Mutating a helical minibinder against an Azospira STAS domain

The starting design was a 92-residue helical minibinder that rested its second and third helices, and the loop between them, against a STAS domain-containing protein from Azospira. All structures here were computed, and every change in binding was a prediction rather than a measurement.

Target sequence: MEMKTHSADGVMHLALQGEFTIYDAGIKDELLALCAGPRVEIDLSQVNEIDSVGVQLLLLVLRQAQMQQRSLRLVALHPAVNTMFELYDLHQTFGLDNNGELPS

Starting binder sequence: SNEEELERLVKLFEELLEKSKNPAVREKLRELIEKVKKAIKAAKRMKEAPRIIDDPDLKDALAWLARRQKYVVRSLIRAYRRLKRAVEEEKQ

Backbone model:
Amino acid sequence: MEMKTHSADGVMHLALQGEFTIYDAGIKDELLALCAGPRVEIDLSQVNEIDSVGVQLLLLVLRQAQMQQRSLRLVALHPAVNTMFELYDLHQTFGLDNNGELPS
Amino acid sequence: SNEEELERLVKLFEELLEKSKNPAVREKLRELIEKVKKAIKAAKRMKEAPRIIDDPDLKDALAWLARRQKYVVRSLIRAYRRLKRAVEEEKQ
């Protein structure tokens, strides 16, 4: 799994690519550090496979943002990610509608 | 286990699909069958996570996900009961 980052207008944009699975458990500290800013947007449109560990890592990022009253948004979901969110009923947890989209 | 309950639910939904002639009910059943099959894969991976992860934060998140999956299983059982009643009413 690869992570690409850039900052624009005070927003950290993080794009994940590839498989986000149990084999990525070791990236926890790096992921949390990249997402520590006041406004973070994570693009998951290129994550073509995710398992419960990938979901656990996203939940940790969300929990960190909530504890620090910071903004975290998931801006796009690959269908594989959306299916996993349906199975765990996670769309509302991440502020998404039932189709995996941000409400306007 | 959540995996065992999900495997049972796939079989139950497949039985209803064989009985139903209502296109809307059949489409819903196909959708649910596919979602439950994907949930079985997720449940299997969840069982394997503790063997590889030695991180307390990830273990806590895993426990939370297991509880959430249990509520999803209960929701699927309720959906099965509703669809079973609908299919039985088709025979009248």
């Amino acid at each position: 799994m690869e992570m690409k980052t850039h900052s624009a207008d005070g927003v950290m944009h993080l794009a994940l690519q590839g498989e986000f699975t149990i084999y990525d458990a070791g990236i926890k500290d790096e992921l949390l550090a990249l997402c520590a800013g006041p406004r973070v947007e994570i693009d998951l449109s290129q994550v073509n496979e995710i398992d419960s560990v990938g979901v656990q890592l996203l939940l940790l990022v969300l929990r960190q943002a909530q504890m620090q009253q910071r903004s975290l948004r998931l801006v796009a979901l690959h269908p594989a990610v959306n299916t996993m969110f349906e199975l765990y009923d996670l769309h509302q947890t991440f502020g998404l509608d039932n189709n995996g989209e941000l409400p306007s | 286990s959540n995996e065992e309950e999900l495997e049972r639910l796939v079989k139950l939904f497949e039985e209803l699909l064989e009985k139903s002639k209502n296109p809307a009910v059949r489409e819903k059943l196909r959708e649910l069958i596919e979602k439950v099959k994907k949930a079985i894969k997720a449940a299997k991976r969840m069982k394997e996570a503790p063997r590889i992860i030695d991180d307390p934060d990830l273990k806590d998140a895993l426990a939370w996900l297991a509880r959430r999956q249990k509520y999803v299983v209960r929701s699927l059982i309720r959906a099965y009961r509703r669809l079973k009643r609908a299919v039985e009413e088709e025979k009248q």

On the binder's helix 2, A39, A42 and M46 lay against a target patch that included M84, L87 and Y88. In the loop, I52 and I53 met the target's I22, A25 and V53. Helix 3 laid L58, A61, L62, W64 and L65 along the target helix running from V55 to L60. The binder's D55 and D57 formed salt bridges with target K28, and its R68 formed one with target D89. Each new design was made from the running best and compared with it, and mutations always refer to the binder.

The first design carried E48Y, at a helix 2 glutamate that had no steady contact with the target. The result was a predicted loss. The complex could not be modelled with confidence, and the contacts offered no explanation.

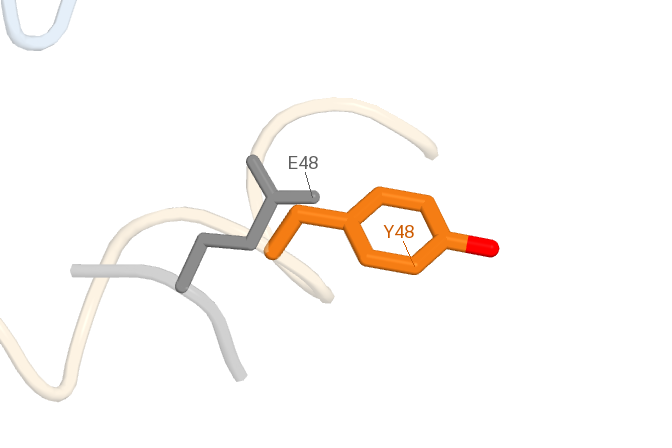
E48Y, with no target residue near enough to draw; in the close-ups the old side chain is gray, the new one orange and target residues blue. Each close-up shows one of several predicted models, with close polar atoms joined by dashes; a bond that most other predictions lack is treated as absent in the text.

A42V enlarged a helix 2 alanine that sat against target M84 and Y88. This mutation was expected to enhance affinity, and it became the running best. Valine kept the same partners, although the binder's I53 lost touch with target A25 and its Q69 with target Y88. The two extra methyl groups probably filled the space beside the methionine and the aromatic ring more snugly.

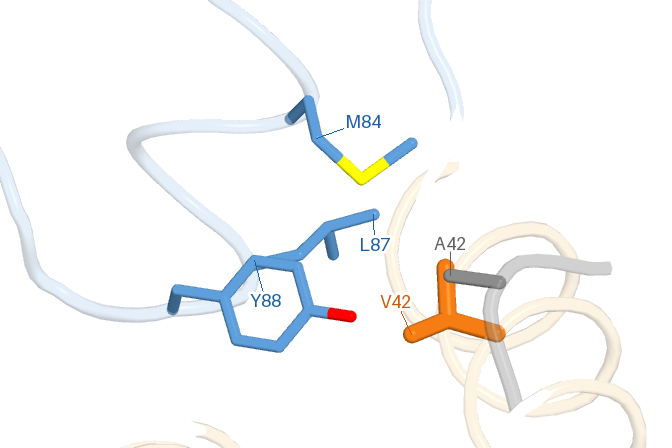
A42V with target M84, L87 and Y88.

R68Q replaced the helix 3 arginine that hydrogen-bonded to the backbone of target Y88 and D89 and paired with the D89 side chain. It was computed to be unfavorable and was dropped. No reliable binding pose emerged. Glutamine can donate hydrogen bonds but cannot form a salt bridge, and this version of the binder may have depended on the charge pair.

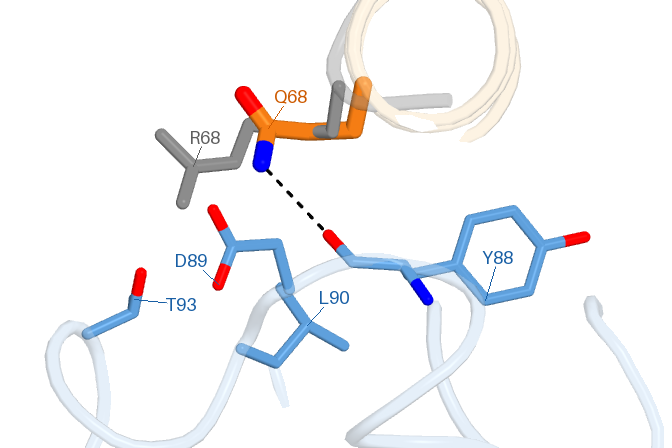
R68Q with target Y88, D89, L90 and T93.

Also on helix 3, K59Y changed a lysine that only grazed target Q56. A large predicted loss followed. The binder's placement became uncertain, and so faint an original contact did not account for the size of the effect.

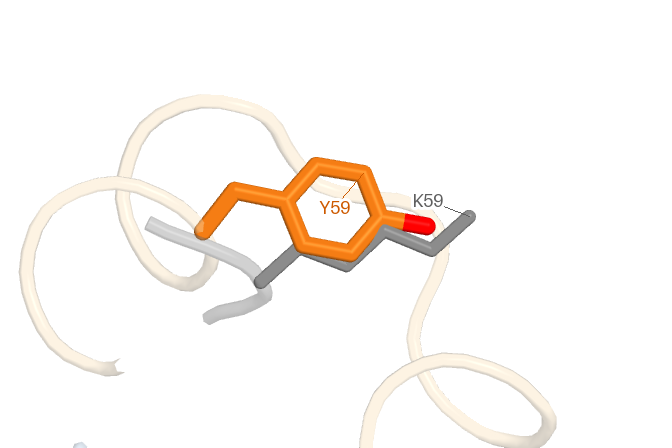
K59Y, with no target residue near enough to draw.

Q69I put a branched hydrocarbon in place of a helix 3 glutamine that brushed target L87. It was expected to reduce affinity sharply. With no dependable model of the complex, the cause remained unclear, though the glutamine may have mattered more than its slight contact suggested.

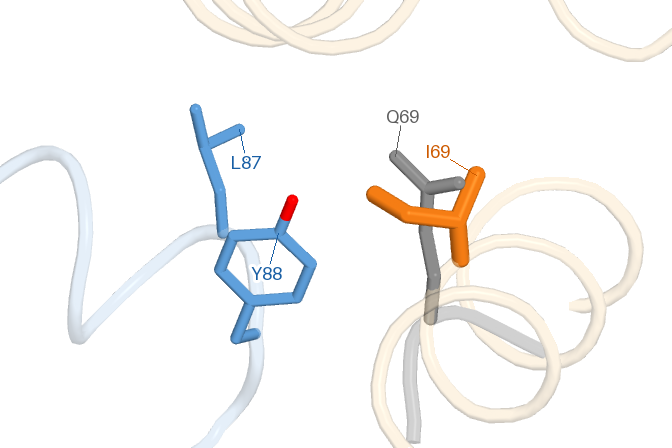
Q69I with target L87 and Y88.

A39G+M46F altered helix 2, where A39 lightly touched target L87 and M46 leaned on target Y88. Together they were computed to be strongly unfavorable. The pose was again uncertain. Glycine tends to destabilize helices, and a rigid phenyl ring might not fit where a flexible methionine did, but the two effects could not be separated.

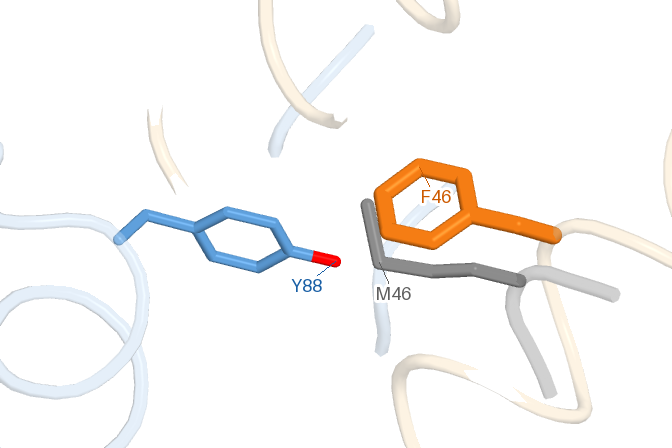
M46F, from the A39G+M46F design, with target Y88.

L62R introduced a charge at a helix 3 leucine lying against target Q56. Predicted binding was essentially unchanged, so the running best stayed. Arginine kept the Q56 contact, perhaps through the hydrocarbon part of its side chain. Nearby contacts shuffled, with the binder's A61 reaching target L59 and its R68 losing the hydrogen bond to the target Y88 backbone.

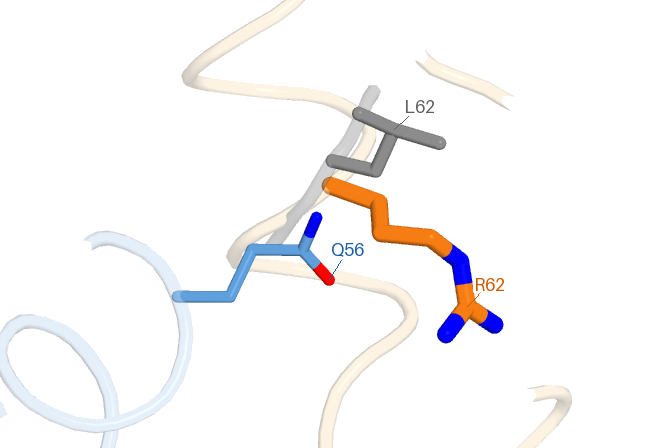
L62R with target Q56.

V72W placed the largest side chain at a helix 3 valine that rested on target Y88. The predicted loss was large. The binder could not be positioned with confidence, plausibly because an indole ring needed more room than this site offered.

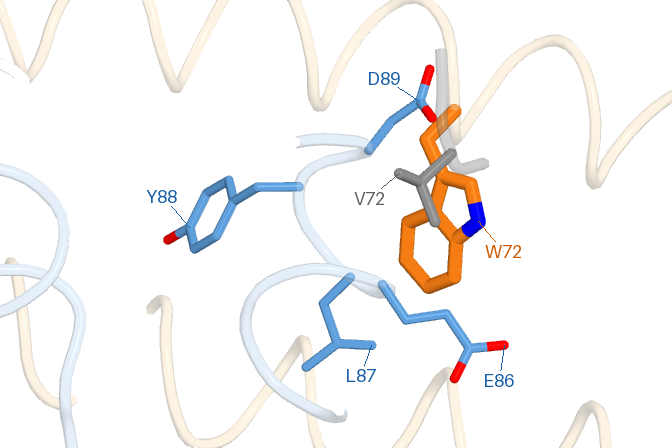
V72W with target E86, L87, Y88 and D89.

K35F exchanged a helix 2 lysine that lay against target L87. It brought a large predicted gain and joined A42V in the running best. The phenylalanine contacted both E86 and L87 of the target. Elsewhere, the binder's L58 gained a backbone hydrogen bond to target Q56, while its K38 left target T83. A nonpolar ring probably covered the leucine better than lysine had, without bringing a charge against it.

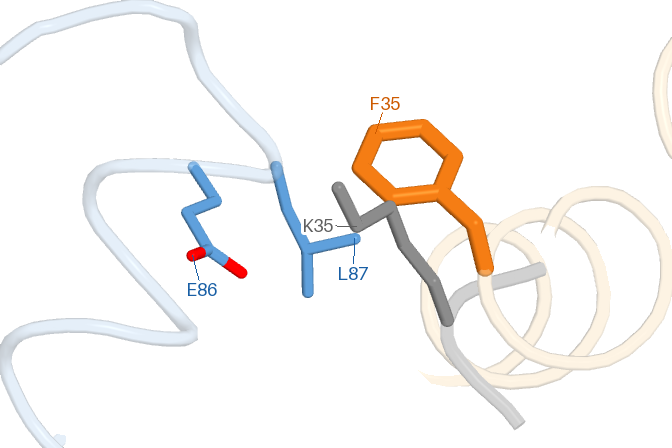
K35F with target E86 and L87.

S75A removed the hydroxyl from a helix 3 serine with no lasting target contact. This was expected to reduce affinity, and it was set aside. Both A75 and the binder's F35 now touched L102 in the target's C-terminal tail. These added contacts did not explain the loss, a reminder that touching more of the target need not improve a design.

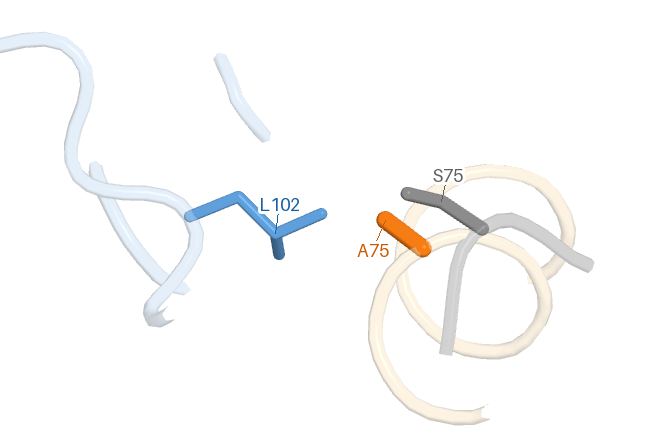
S75A with target L102.

Q69A shortened the helix 3 glutamine, which by now had no steady partner on the target. The change was computed to be strongly unfavorable. Alanine touched target Y88 and the binder's V42 reached target L87, but its K38 lost L87, and its L58 lost both target L60 and the hydrogen bond to target Q56. The smaller residue may have let this binder settle differently, at a cost to contacts some distance away.

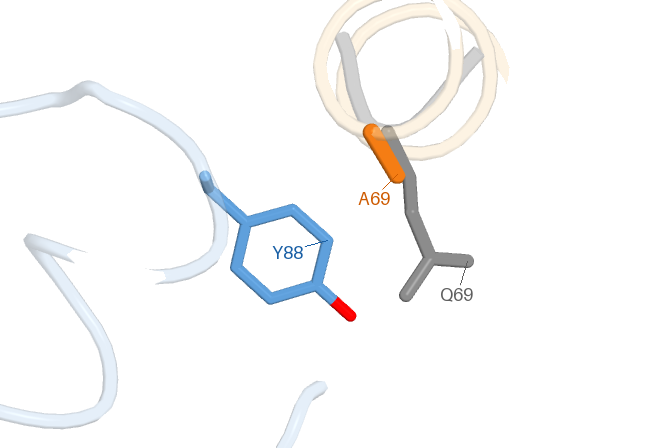
Q69A with target Y88.

M46D put a short acidic side chain where methionine met target Y88. A predicted loss left the running best in place. Aspartate hydrogen-bonded to target S52 and Y88, while the bond between the binder's L58 and target Q56 disappeared. In this setting, the new polar contacts probably did not repay the lost nonpolar packing and the cost of drawing a carboxylate out of water.

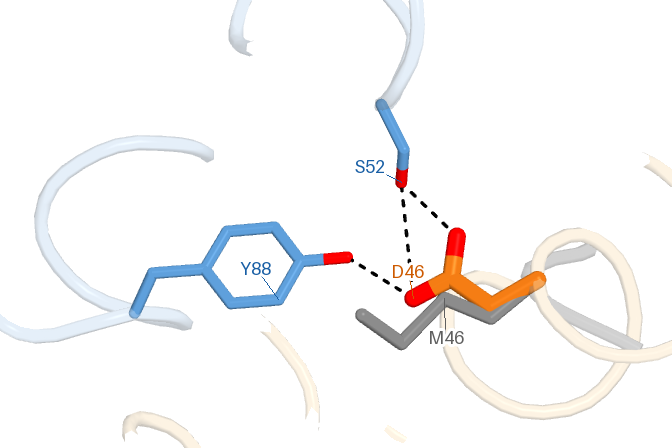
M46D with target S52 and Y88.

W64F+R68Q changed neighboring turns of helix 3. W64 had lain against target L59 and L90, and R68 had held the target's Y88 and D89 backbone along with the D89 charge. The pair gave a predicted gain and was carried forward. F64 kept only L59, while Q68 preserved the backbone hydrogen bonds and rested against Y88, without a salt bridge. The binder's A61 also reached target L59, and its L76 reached target P103. The smaller side chains may have let the helix seat better. R68Q alone had been unfavorable, but that was before K35F, and W64F was never tested alone, so neither mutation could be given the credit.

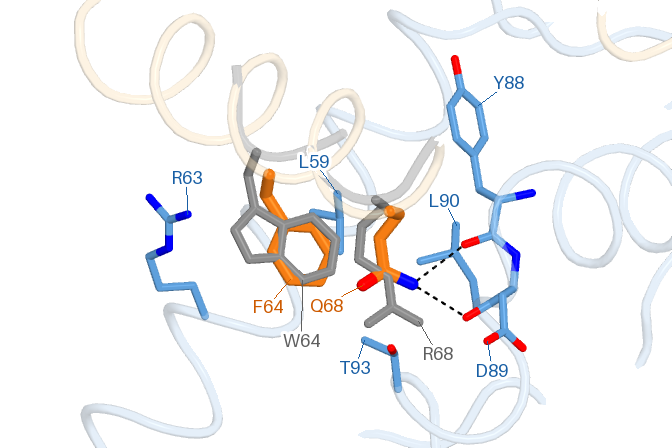
W64F+R68Q with target L59, R63, Y88, D89, L90 and T93.

Q69A+Y71K changed helix 3 residues that both lacked steady contact with the target. The design was computed to be about neutral and was not kept. A69 touched target Y88, K71 formed a salt bridge with target D89, and the binder's R45 formed one with target E49. Meanwhile its M46 lost target Y88 and its L58 lost the hydrogen bond to target Q56. The salt bridges may have offset a cost of Q69A, or the updated binder may simply have tolerated alanine better.

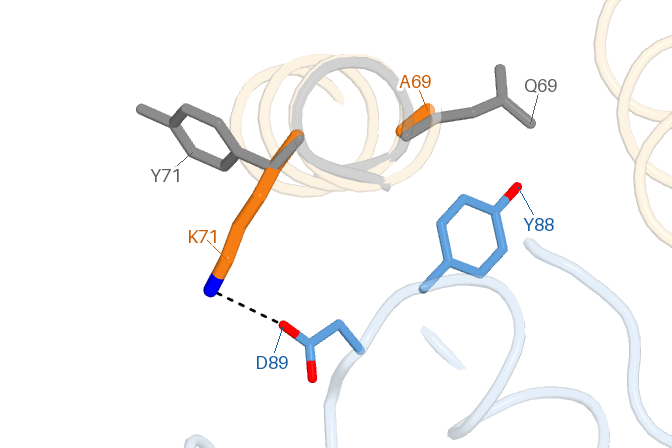
Q69A+Y71K with target Y88 and D89.

S75A was then tried on this running best, in which the serine just skimmed target P103. Predicted affinity hardly moved, and the serine stayed. Alanine again met target L102, while the binder's L76 lost target P103. One tail contact seemed to have been traded for another.

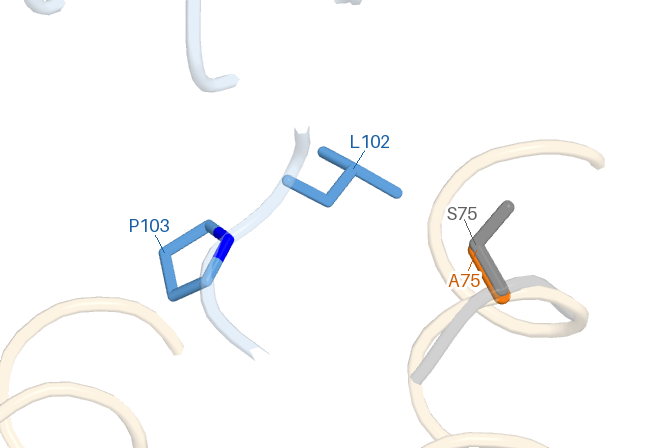
S75A with target L102 and P103.

M46D+Q69A replaced the methionine resting on target Y88 and the glutamine that had no steady contact. There was no clear predicted change, and the pair was not adopted. D46 only grazed target S52 and Y88, and A69 touched Y88. The binder's V42 shifted from target Y88 to L87, its R45 and R51 reached target D51 and I22, and its K38 contact with L87 and L58 hydrogen bond to Q56 were lost. Each mutation had been unfavorable alone on an earlier running best, so their effects apparently depended on the surrounding sequence.

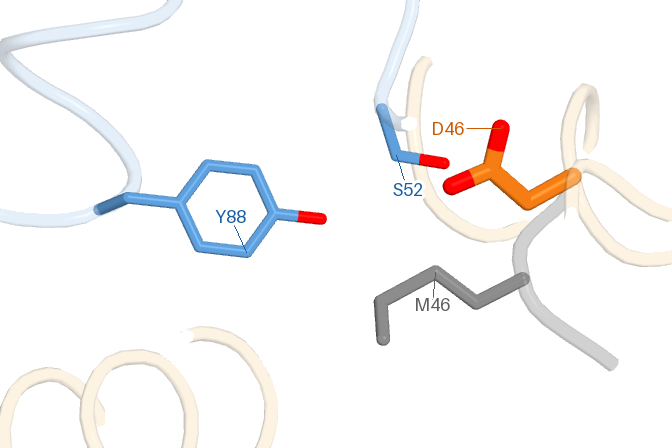
M46D, from the M46D+Q69A design, with target S52 and Y88.

The best design overall was K35F+A42V+W64F+R68Q, with a confidently modelled interface and a large predicted gain over the start.

Final binder sequence: SNEEELERLVKLFEELLEKSKNPAVREKLRELIEFVKKAIKVAKRMKEAPRIIDDPDLKDALAFLARQQKYVVRSLIRAYRRLKRAVEEEKQ

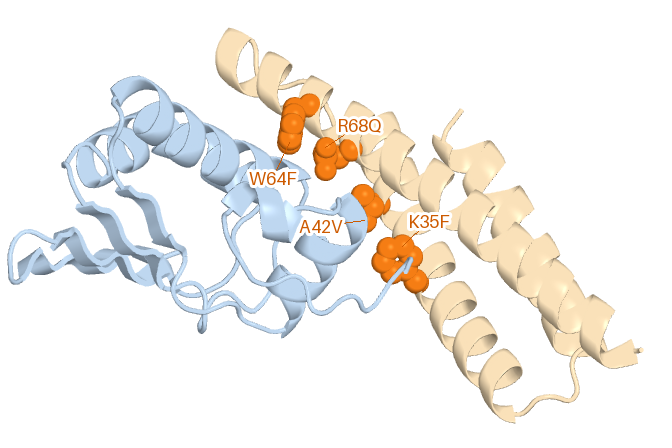
The whole final complex, with the target in pale blue, the binder in pale orange and the side chains that differ from the start as orange spheres.

The predictions favored well-fitted nonpolar cover for the target's M84, L87 and Y88. On the binder, that meant valine at 42, methionine at 46, valine at 72 and especially phenylalanine at 35, which in the final model also reached L102 and P103 of the target's tail. The binder's L58, A61, F64 and L65 covered the target helix around Q56 and L59, while position 62 accepted leucine or arginine. Its loop isoleucines and the D55 and D57 salt bridges to target K28 persisted, though they were never mutated. At binder position 68, both arginine and glutamine hydrogen-bonded to the target's Y88 and D89 backbone, but glutamine was favored only in the company of F35 and F64.

The predictions argued against tryptophan at binder position 72, tyrosine at 48 or 59, isoleucine at 69, and glycine at 39 combined with phenylalanine at 46. Aspartate at 46 and alanine at 69 or 75 were at best neutral in the designs that carried them. Overall, they favored improving the fit of existing nonpolar contacts over adding bulk where the binder had little or no contact with the target.